The binder covers a largely helical surface on the Mor transcription activator domain-containing protein of Candidatus Hamiltonella defensa. Aromatic and small nonpolar side chains form the middle of this patch, with a loop on one side and a histidine and an arginine on the other.

Target sequence: MFKGGFILPNLLQEMTDVLGPALTYKLGQSMGGARVYVPKKIQADDPLGLLLGGQDAERLCAHYAGNVLDLPSKYFFRAVRNHHIRQEYHSGTLTGSRADHLALKYGLSRRQVLNVVRQQCHFD

Starting minibinder, 77 residues: MTPEQRRVHREFMQMLGEAEWLAEKVMEAAERRDAAAYNTYLDILQDLGGEIAKYMRENARLLREVAAILRREGKIQ

The two are predicted to dock like this:
Amino acid sequence: MFKGGFILPNLLQEMTDVLGPALTYKLGQSMGGARVYVPKKIQADDPLGLLLGGQDAERLCAHYAGNVLDLPSKYFFRAVRNHHIRQEYHSGTLTGSRADHLALKYGLSRRQVLNVVRQQCHFD
Amino acid sequence: MTPEQRRVHREFMQMLGEAEWLAEKVMEAAERRDAAAYNTYLDILQDLGGEIAKYMRENARLLREVAAILRREGKIQ
Repeated sequence: MFKGGFILPNLLQEMTDVLGPALTYKLGQSMGGARVYVPKKIQADDPLGLLLGGQDAERLCAHYAGNVLDLPSKYFFRAVRNHHIRQEYHSGTLTGSRADHLALKYGLSRRQVLNVVRQQCHFD
Repeated sequence: MTPEQRRVHREFMQMLGEAEWLAEKVMEAAERRDAAAYNTYLDILQDLGGEIAKYMRENARLLREVAAILRREGKIQ
């Protein structure tokens, strides 16, 4: 459910489900807070194609061609990404190998993943 | 305002609007007793709150300049 010029966390969840977390958060980190027009076709040599890569650009176009994505701030994207990392990290029983998996999945270093996990839940 | 001042003002106001939106979602989830949604939105809100605090520290001078301009223009107190 889209409204032009209006961004909801529902959009962010939809993008994550459709595009996967890595592409969604890559786009959010690079273009967060921007109004992004998605053409019918993104060429590999276009700025957006260079940013995403051909395969990821095709996936973006397949779902959002003709739409303007009024992206939340990059800080909002980071907060959502971190929540997902924490949820996925704590859903399993093996912590060490899970940090490597999440680092690959979200395009971060292992150290960045562990930093996010360690900052979970300041219980008041 | 300078371009730098306009950028900081826009980004900061966007972050504040996002935090307000998250707070509304936390309250709505509480009303419908949706624990999963409540915890999700609250976790995100707490993380964004930290980002806002950091943004304020890192951009303190520019934010003070913007506030002074807006006071002069009668747009804030």

All structures and binding outcomes here are computed, with no measured affinities behind them.

Two binder helices meet the target. On the first, Glu18 hydrogen bonds to target Ser73, while Met15, Trp21 and Leu22 lie against target Tyr75, Pro9 and Phe76, respectively. On the second, Ile44 and Leu48 cover the nonpolar middle, Asp43 and Asp47 form salt bridges with target Arg86, and Glu51 pairs with target Arg78. Each round mutates the current lead, the best binder design so far.

Round 1 introduces Glu18Gln/Asp43Asn/Ile44Tyr, and the variant is predicted to bind far worse. It has no reliable bound pose, so only the old contacts offer clues. The amides remove charges facing target Ser73 and Arg86, while tyrosine adds bulk over target Ala79, Val80 and His83. Any of these could be responsible.

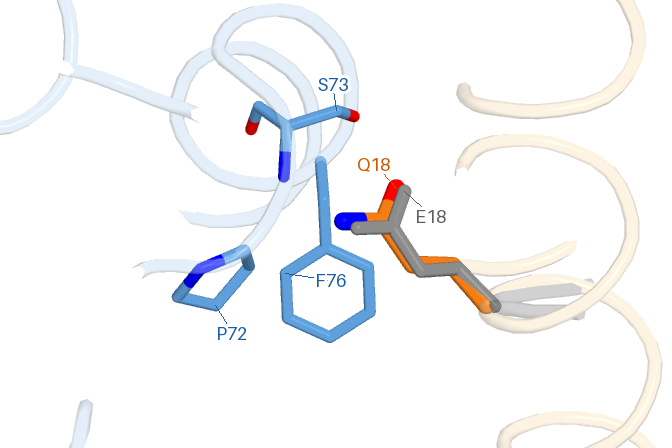
Glu18Gln laid onto the earlier pose, with the old side chain gray, the new one orange, and target Pro72, Ser73 and Phe76 blue. These views use one predicted model apiece and draw its polar contacts as dashes; the text follows the consensus of the predictions, so the two can differ.

Round 2 tries Leu22Lys, which is also predicted to bind far worse. Leucine rests on the ring of target Phe76, whereas the lysine variant cannot be placed with confidence. A likely reason is the cost of taking a charged group out of water beside a nonpolar surface.

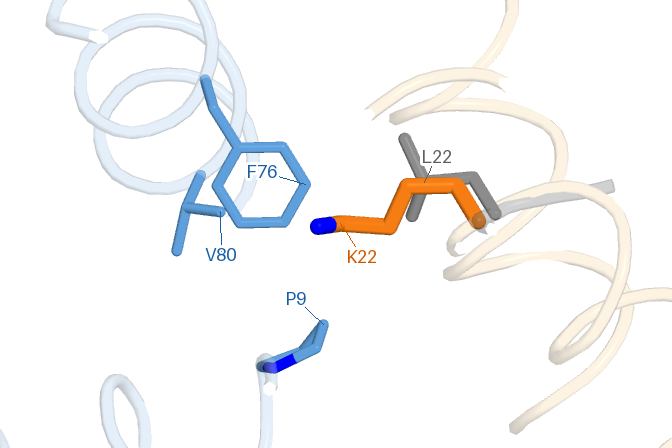
Leu22Lys overlaid on the earlier pose, with target Pro9, Phe76 and Val80.

With Arg32Lys in round 3, the design is predicted to bind better. Neither side chain at this first-helix position keeps in contact with the target, and both are positive. Elsewhere, binder Trp21 gains packing against target Phe2, but the contacts do not show how this follows from the swap. The Lys32 variant becomes the current lead.

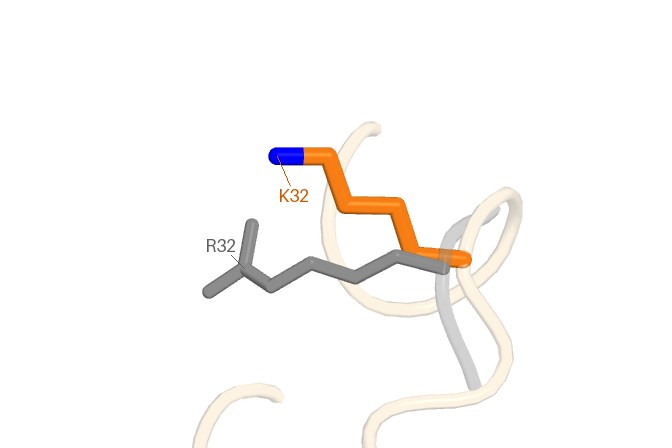
Arg32Lys, with no target residue near enough to draw.

Round 4 combines Asp47Ala/Leu48His/Gly50Asp, and predicted binding is far worse. No dependable complex emerges. Alanine cannot keep the salt bridge to target Arg86, histidine brings polarity where leucine covers target Tyr75 and Phe76, and aspartate adds charge where glycine only grazes target Phe123. Their effects cannot be separated.

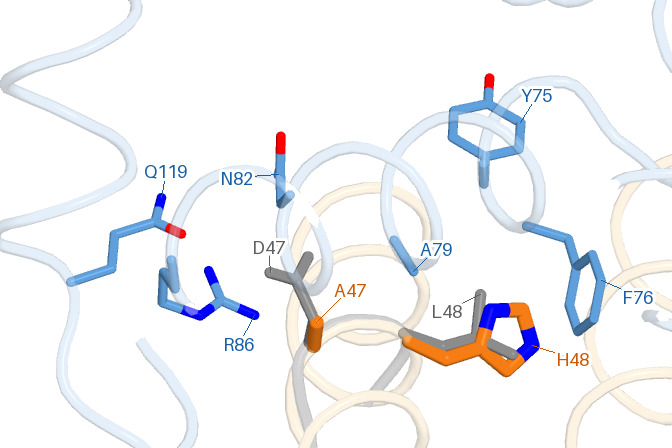
Asp47Ala/Leu48His on the earlier pose, with target residues including Tyr75, Phe76, Ala79 and Arg86.

Thr40Asn/Ile44Thr/Glu51Trp, in round 5, is predicted to bind far worse, and its placement is uncertain. In the current lead, Thr40 touches target His83, Ile44 spans target Ala79, Val80 and His83, and Glu51 pairs with target Arg78. Less nonpolar surface at position 44 and the missing acid at 51 are both plausible costs.

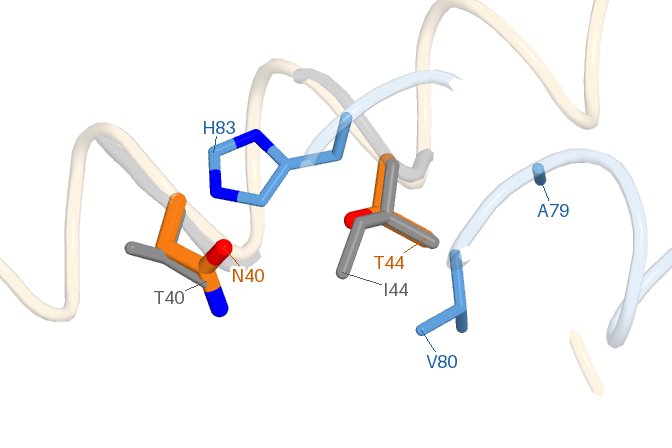
Thr40Asn/Ile44Thr superimposed on the earlier pose, beside target Ala79, Val80 and His83.

Round 6 makes the single mutation Gly17Glu, giving a design predicted to bind far worse. This first-helix glycine has no lasting target contact, yet the variant lacks a convincing pose. Lost contacts cannot explain that. Perhaps there is no room for a long, charged side chain so near the target's N-terminal segment.

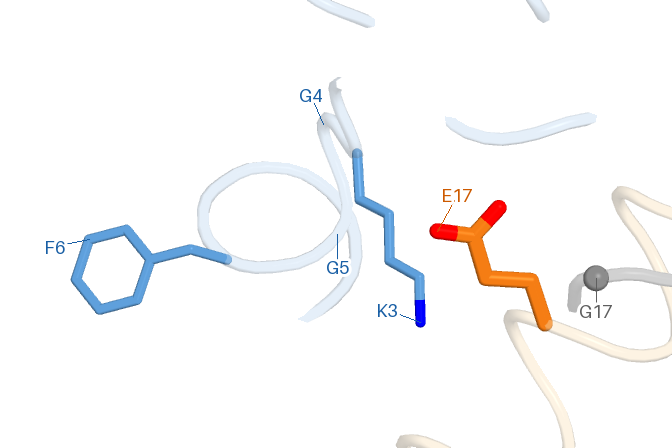
Gly17Glu beside target Lys3, Gly4, Gly5 and Phe6.

In round 7, Met15Tyr makes predicted binding far worse. Tyrosine keeps methionine's contact with target Tyr75 and also reaches target Ser73. However, binder Gln14 loses its packing on that serine, and binder Trp21 loses target Phe2 and Leu8. The rigid ring may shift the first helix, so that a local gain costs more in the neighbourhood.

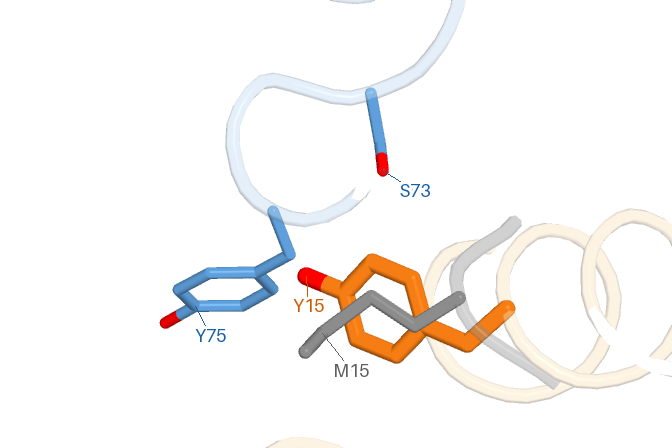
Met15Tyr with target Ser73 and Tyr75.

Round 8 tests Ile44Tyr alone, and it is predicted to bind far worse. Isoleucine fits against target Ala79, Val80 and His83, while tyrosine yields no trustworthy pose, probably because its long ring suits that space poorly. This mutation could be enough to account for round 1, though that does not show the other two there to be harmless.

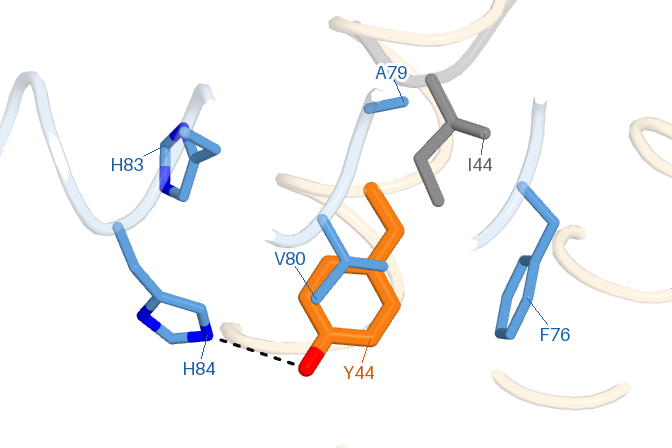
Ile44Tyr among target Phe76, Ala79, Val80, His83 and His84.

Asp43Leu, in round 9, leaves predicted binding about the same. Leucine still lies against target His83 but gives up the hydrogen bond to it and the salt bridge to target Arg86. Those polar interactions may be worth little in competition with water, or nonpolar packing may compensate. The current lead keeps Asp43.

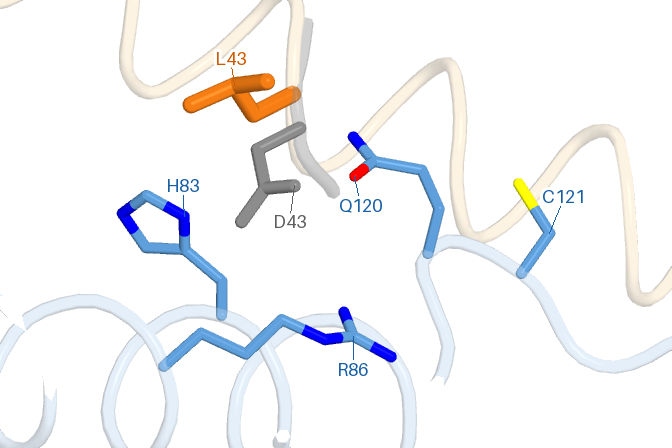
Asp43Leu with target His83, Arg86, Gln120 and Cys121.

Round 10 brings Asp47Glu, which is predicted to bind about as well as the current lead. The longer acid retains the contact with target Ala79 and the salt bridge to target Arg86, adding packing and a hydrogen bond with target Asn82. The cost of ordering a more flexible side chain may offset these additions. The mutation is not kept.

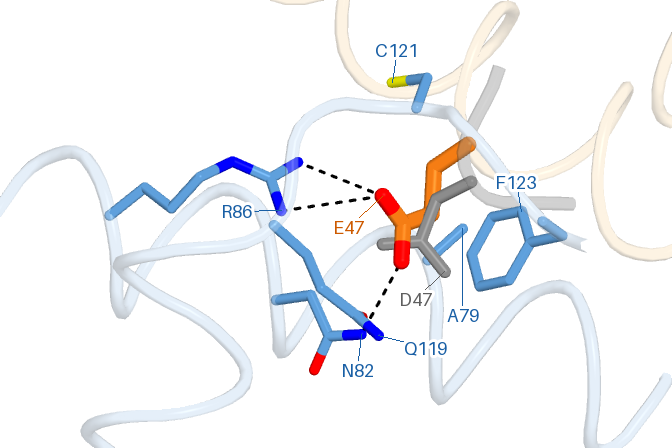
Asp47Glu with target residues including Ala79, Asn82 and Arg86.

For Met15Phe/Glu18Gly/Ile44Phe in round 11, the prediction is far worse binding, with no settled pose. Glycine removes the side chain that hydrogen bonds to target Ser73 and may loosen the helix. The phenylalanines put rings at binder positions 15 and 44, where tyrosine has already fared badly, so crowding is another possible cause.

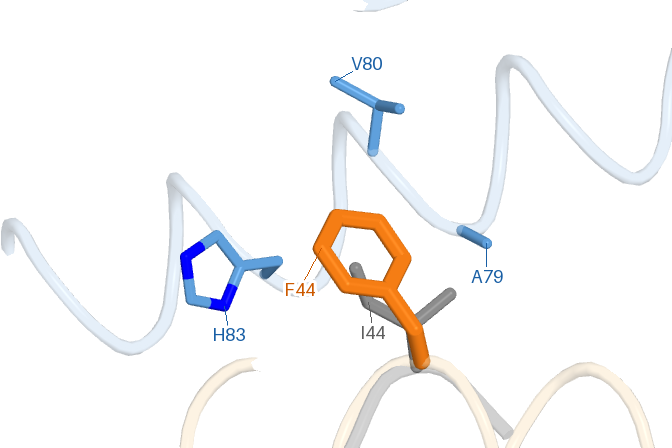
Ile44Phe beside target Ala79, Val80 and His83.

Round 12 introduces Lys25Arg/Asp43Ser/Asp47Asn, and this design is predicted to bind better. Binder Ser43 preserves the packing and hydrogen bond with target His83. Binder Asn47 stays against target Ala79 and now hydrogen bonds to its backbone and to target Arg86. Binder position 25 has no persistent contact before or after.

The salt bridges to target Arg86 are gone, which suggests that neutral polar groups serve well here, perhaps because they shed water more cheaply than acids. No single mutation can take the credit, and all three join Lys32 in the current lead.

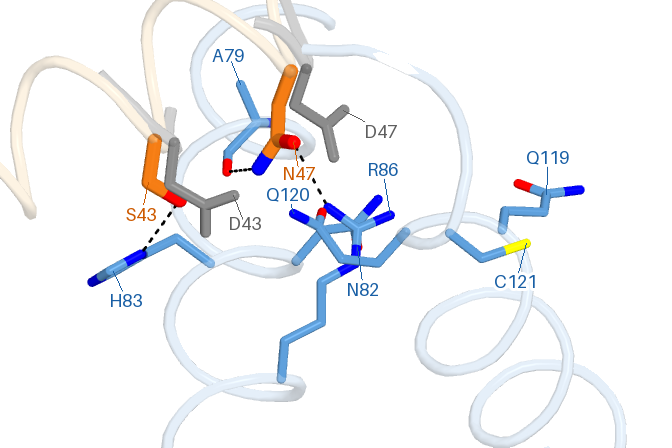
Asp43Ser/Asp47Asn with target residues including Ala79, Asn82, His83 and Arg86.

Glu18Asn/Asn47Gln/Glu51Phe follows in round 13 and is predicted to bind far worse. Without a reliable pose, the causes remain conjecture. Binder Asn18 may be too short to reach target Ser73, and binder Gln47 may misplace the amide that bonds to target Ala79 and Arg86. Phenylalanine cannot form a salt bridge with target Arg78.

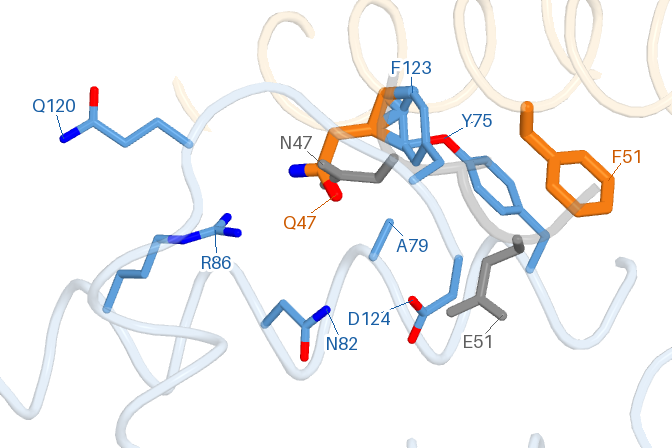
Asn47Gln/Glu51Phe with target residues including Tyr75, Ala79, Asn82 and Arg86.

Round 14 tries Glu18Phe/Leu22Phe/Ile44Leu, again with far worse predicted binding and no well-defined complex. The side-chain hydrogen bonds to target Ser73 become impossible, and two new rings may compete for room around target Phe76. Leucine also branches differently from isoleucine over target Ala79 and Val80. Added hydrophobicity seems no substitute for fit.

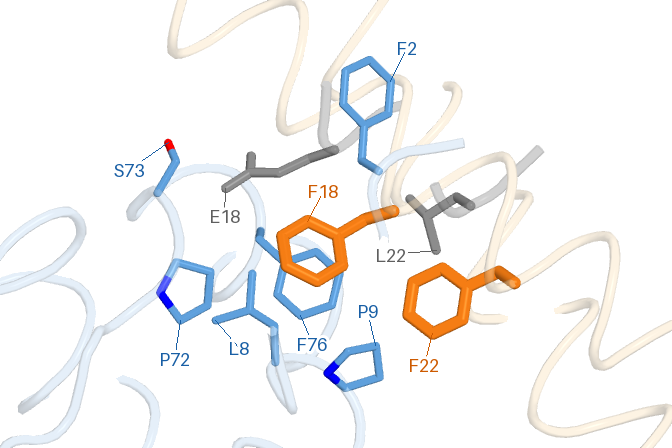
Glu18Phe/Leu22Phe with target residues including Phe2, Pro9, Ser73 and Phe76.

In round 15, the Lys75Leu variant is predicted to bind far worse. This lysine sits in a loop near the binder's C-terminus and makes no sustained target contact, yet the variant cannot be positioned reliably. The contacts offer no explanation.

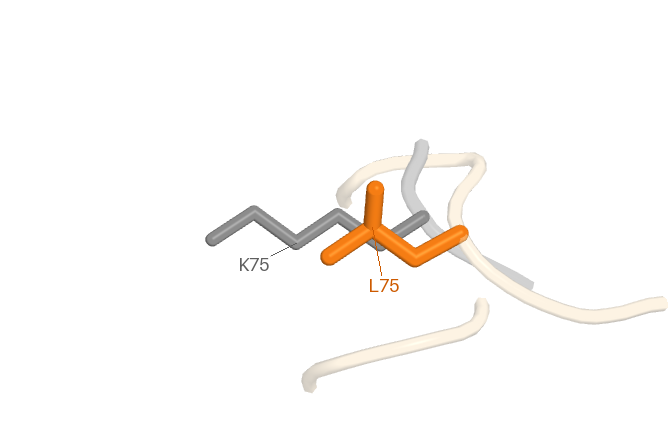
Lys75Leu laid onto the earlier pose, with no target residue close enough to show.

Round 16 makes the mutation Trp21Ser, and binding is predicted to be far worse. In the current lead, the broad indole ring lies against target Phe2 and Pro9. With serine, no clear binding arrangement appears, presumably because such a small polar group leaves that nonpolar surface uncovered.

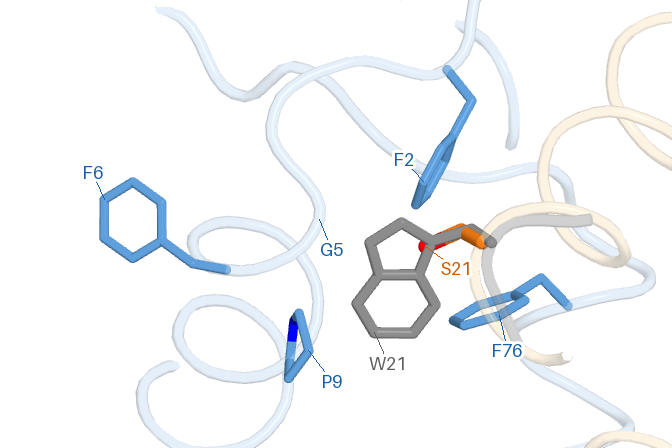
Trp21Ser on the earlier pose, with target Phe2, Gly5, Phe6, Pro9 and Phe76.

Round 17 combines Trp21Met/Tyr41Leu/Gln46Thr, with predicted binding essentially unchanged. Binder Met21 meets target Phe76 instead of Phe2 and Pro9, and binder position 41 trades a faint contact with target Pro9 for one with Ile7. Binder Thr46, unlike the glutamine, rests against target Cys121 and Phe123, while binder Glu51 loses its packing on target Arg78. Gains and losses may balance, and tryptophan appears replaceable at least in this combination. The current lead stays.

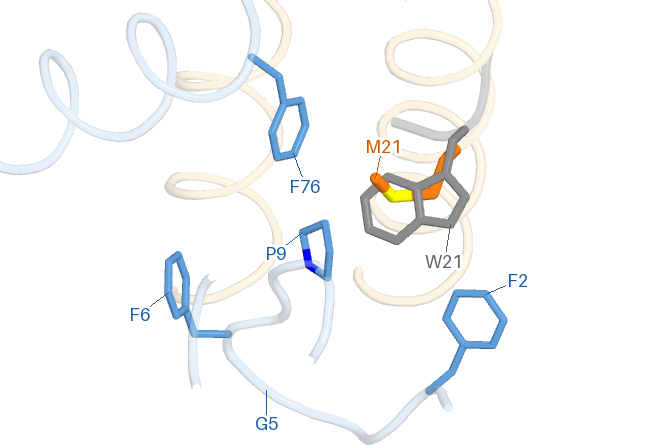
Trp21Met with target Phe2, Gly5, Phe6, Pro9 and Phe76.

The best design overall is the one from round 12. It carries Lys25Arg/Arg32Lys/Asp43Ser/Asp47Asn, has a confidently modelled interface, and is predicted to bind better than the starting minibinder.

Final sequence: MTPEQRRVHREFMQMLGEAEWLAERVMEAAEKRDAAAYNTYLSILQNLGGEIAKYMRENARLLREVAAILRREGKIQ

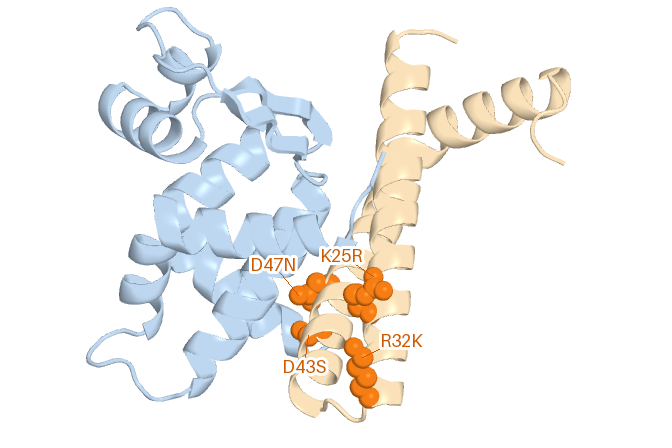
The whole final complex, with the target pale blue, the binder pale orange and the side chains that differ from the start as orange spheres.

Against this target, the predictions favor a closely fitted nonpolar centre. Binder Leu22 and Leu48 cover target Phe76, binder Met15, Leu48 and Tyr55 meet target Tyr75, and binder Ile44 sits over target Ala79, Val80 and His83. Binder position 21 appears to need a sizeable nonpolar side chain, such as tryptophan against target Phe2 and Pro9.

Around that centre, they favor keeping binder Glu18 for hydrogen bonding to target Ser73 and binder Glu51 for pairing with target Arg78, although neither is ever mutated alone. Near target His83 and Arg86, negative charge appears optional, and the best design uses neutral Ser43 and Asn47. Its Arg25 and Lys32 have no evident interface role.

The clearest things to avoid in the binder are tyrosine at 15 or 44, lysine at 22, serine at 21 and glutamate in place of Gly17, along with leucine at 75 for reasons that remain unclear. Extra contacts alone do not ensure better predicted binding, so each new side chain is best judged together with what its neighbours keep or lose.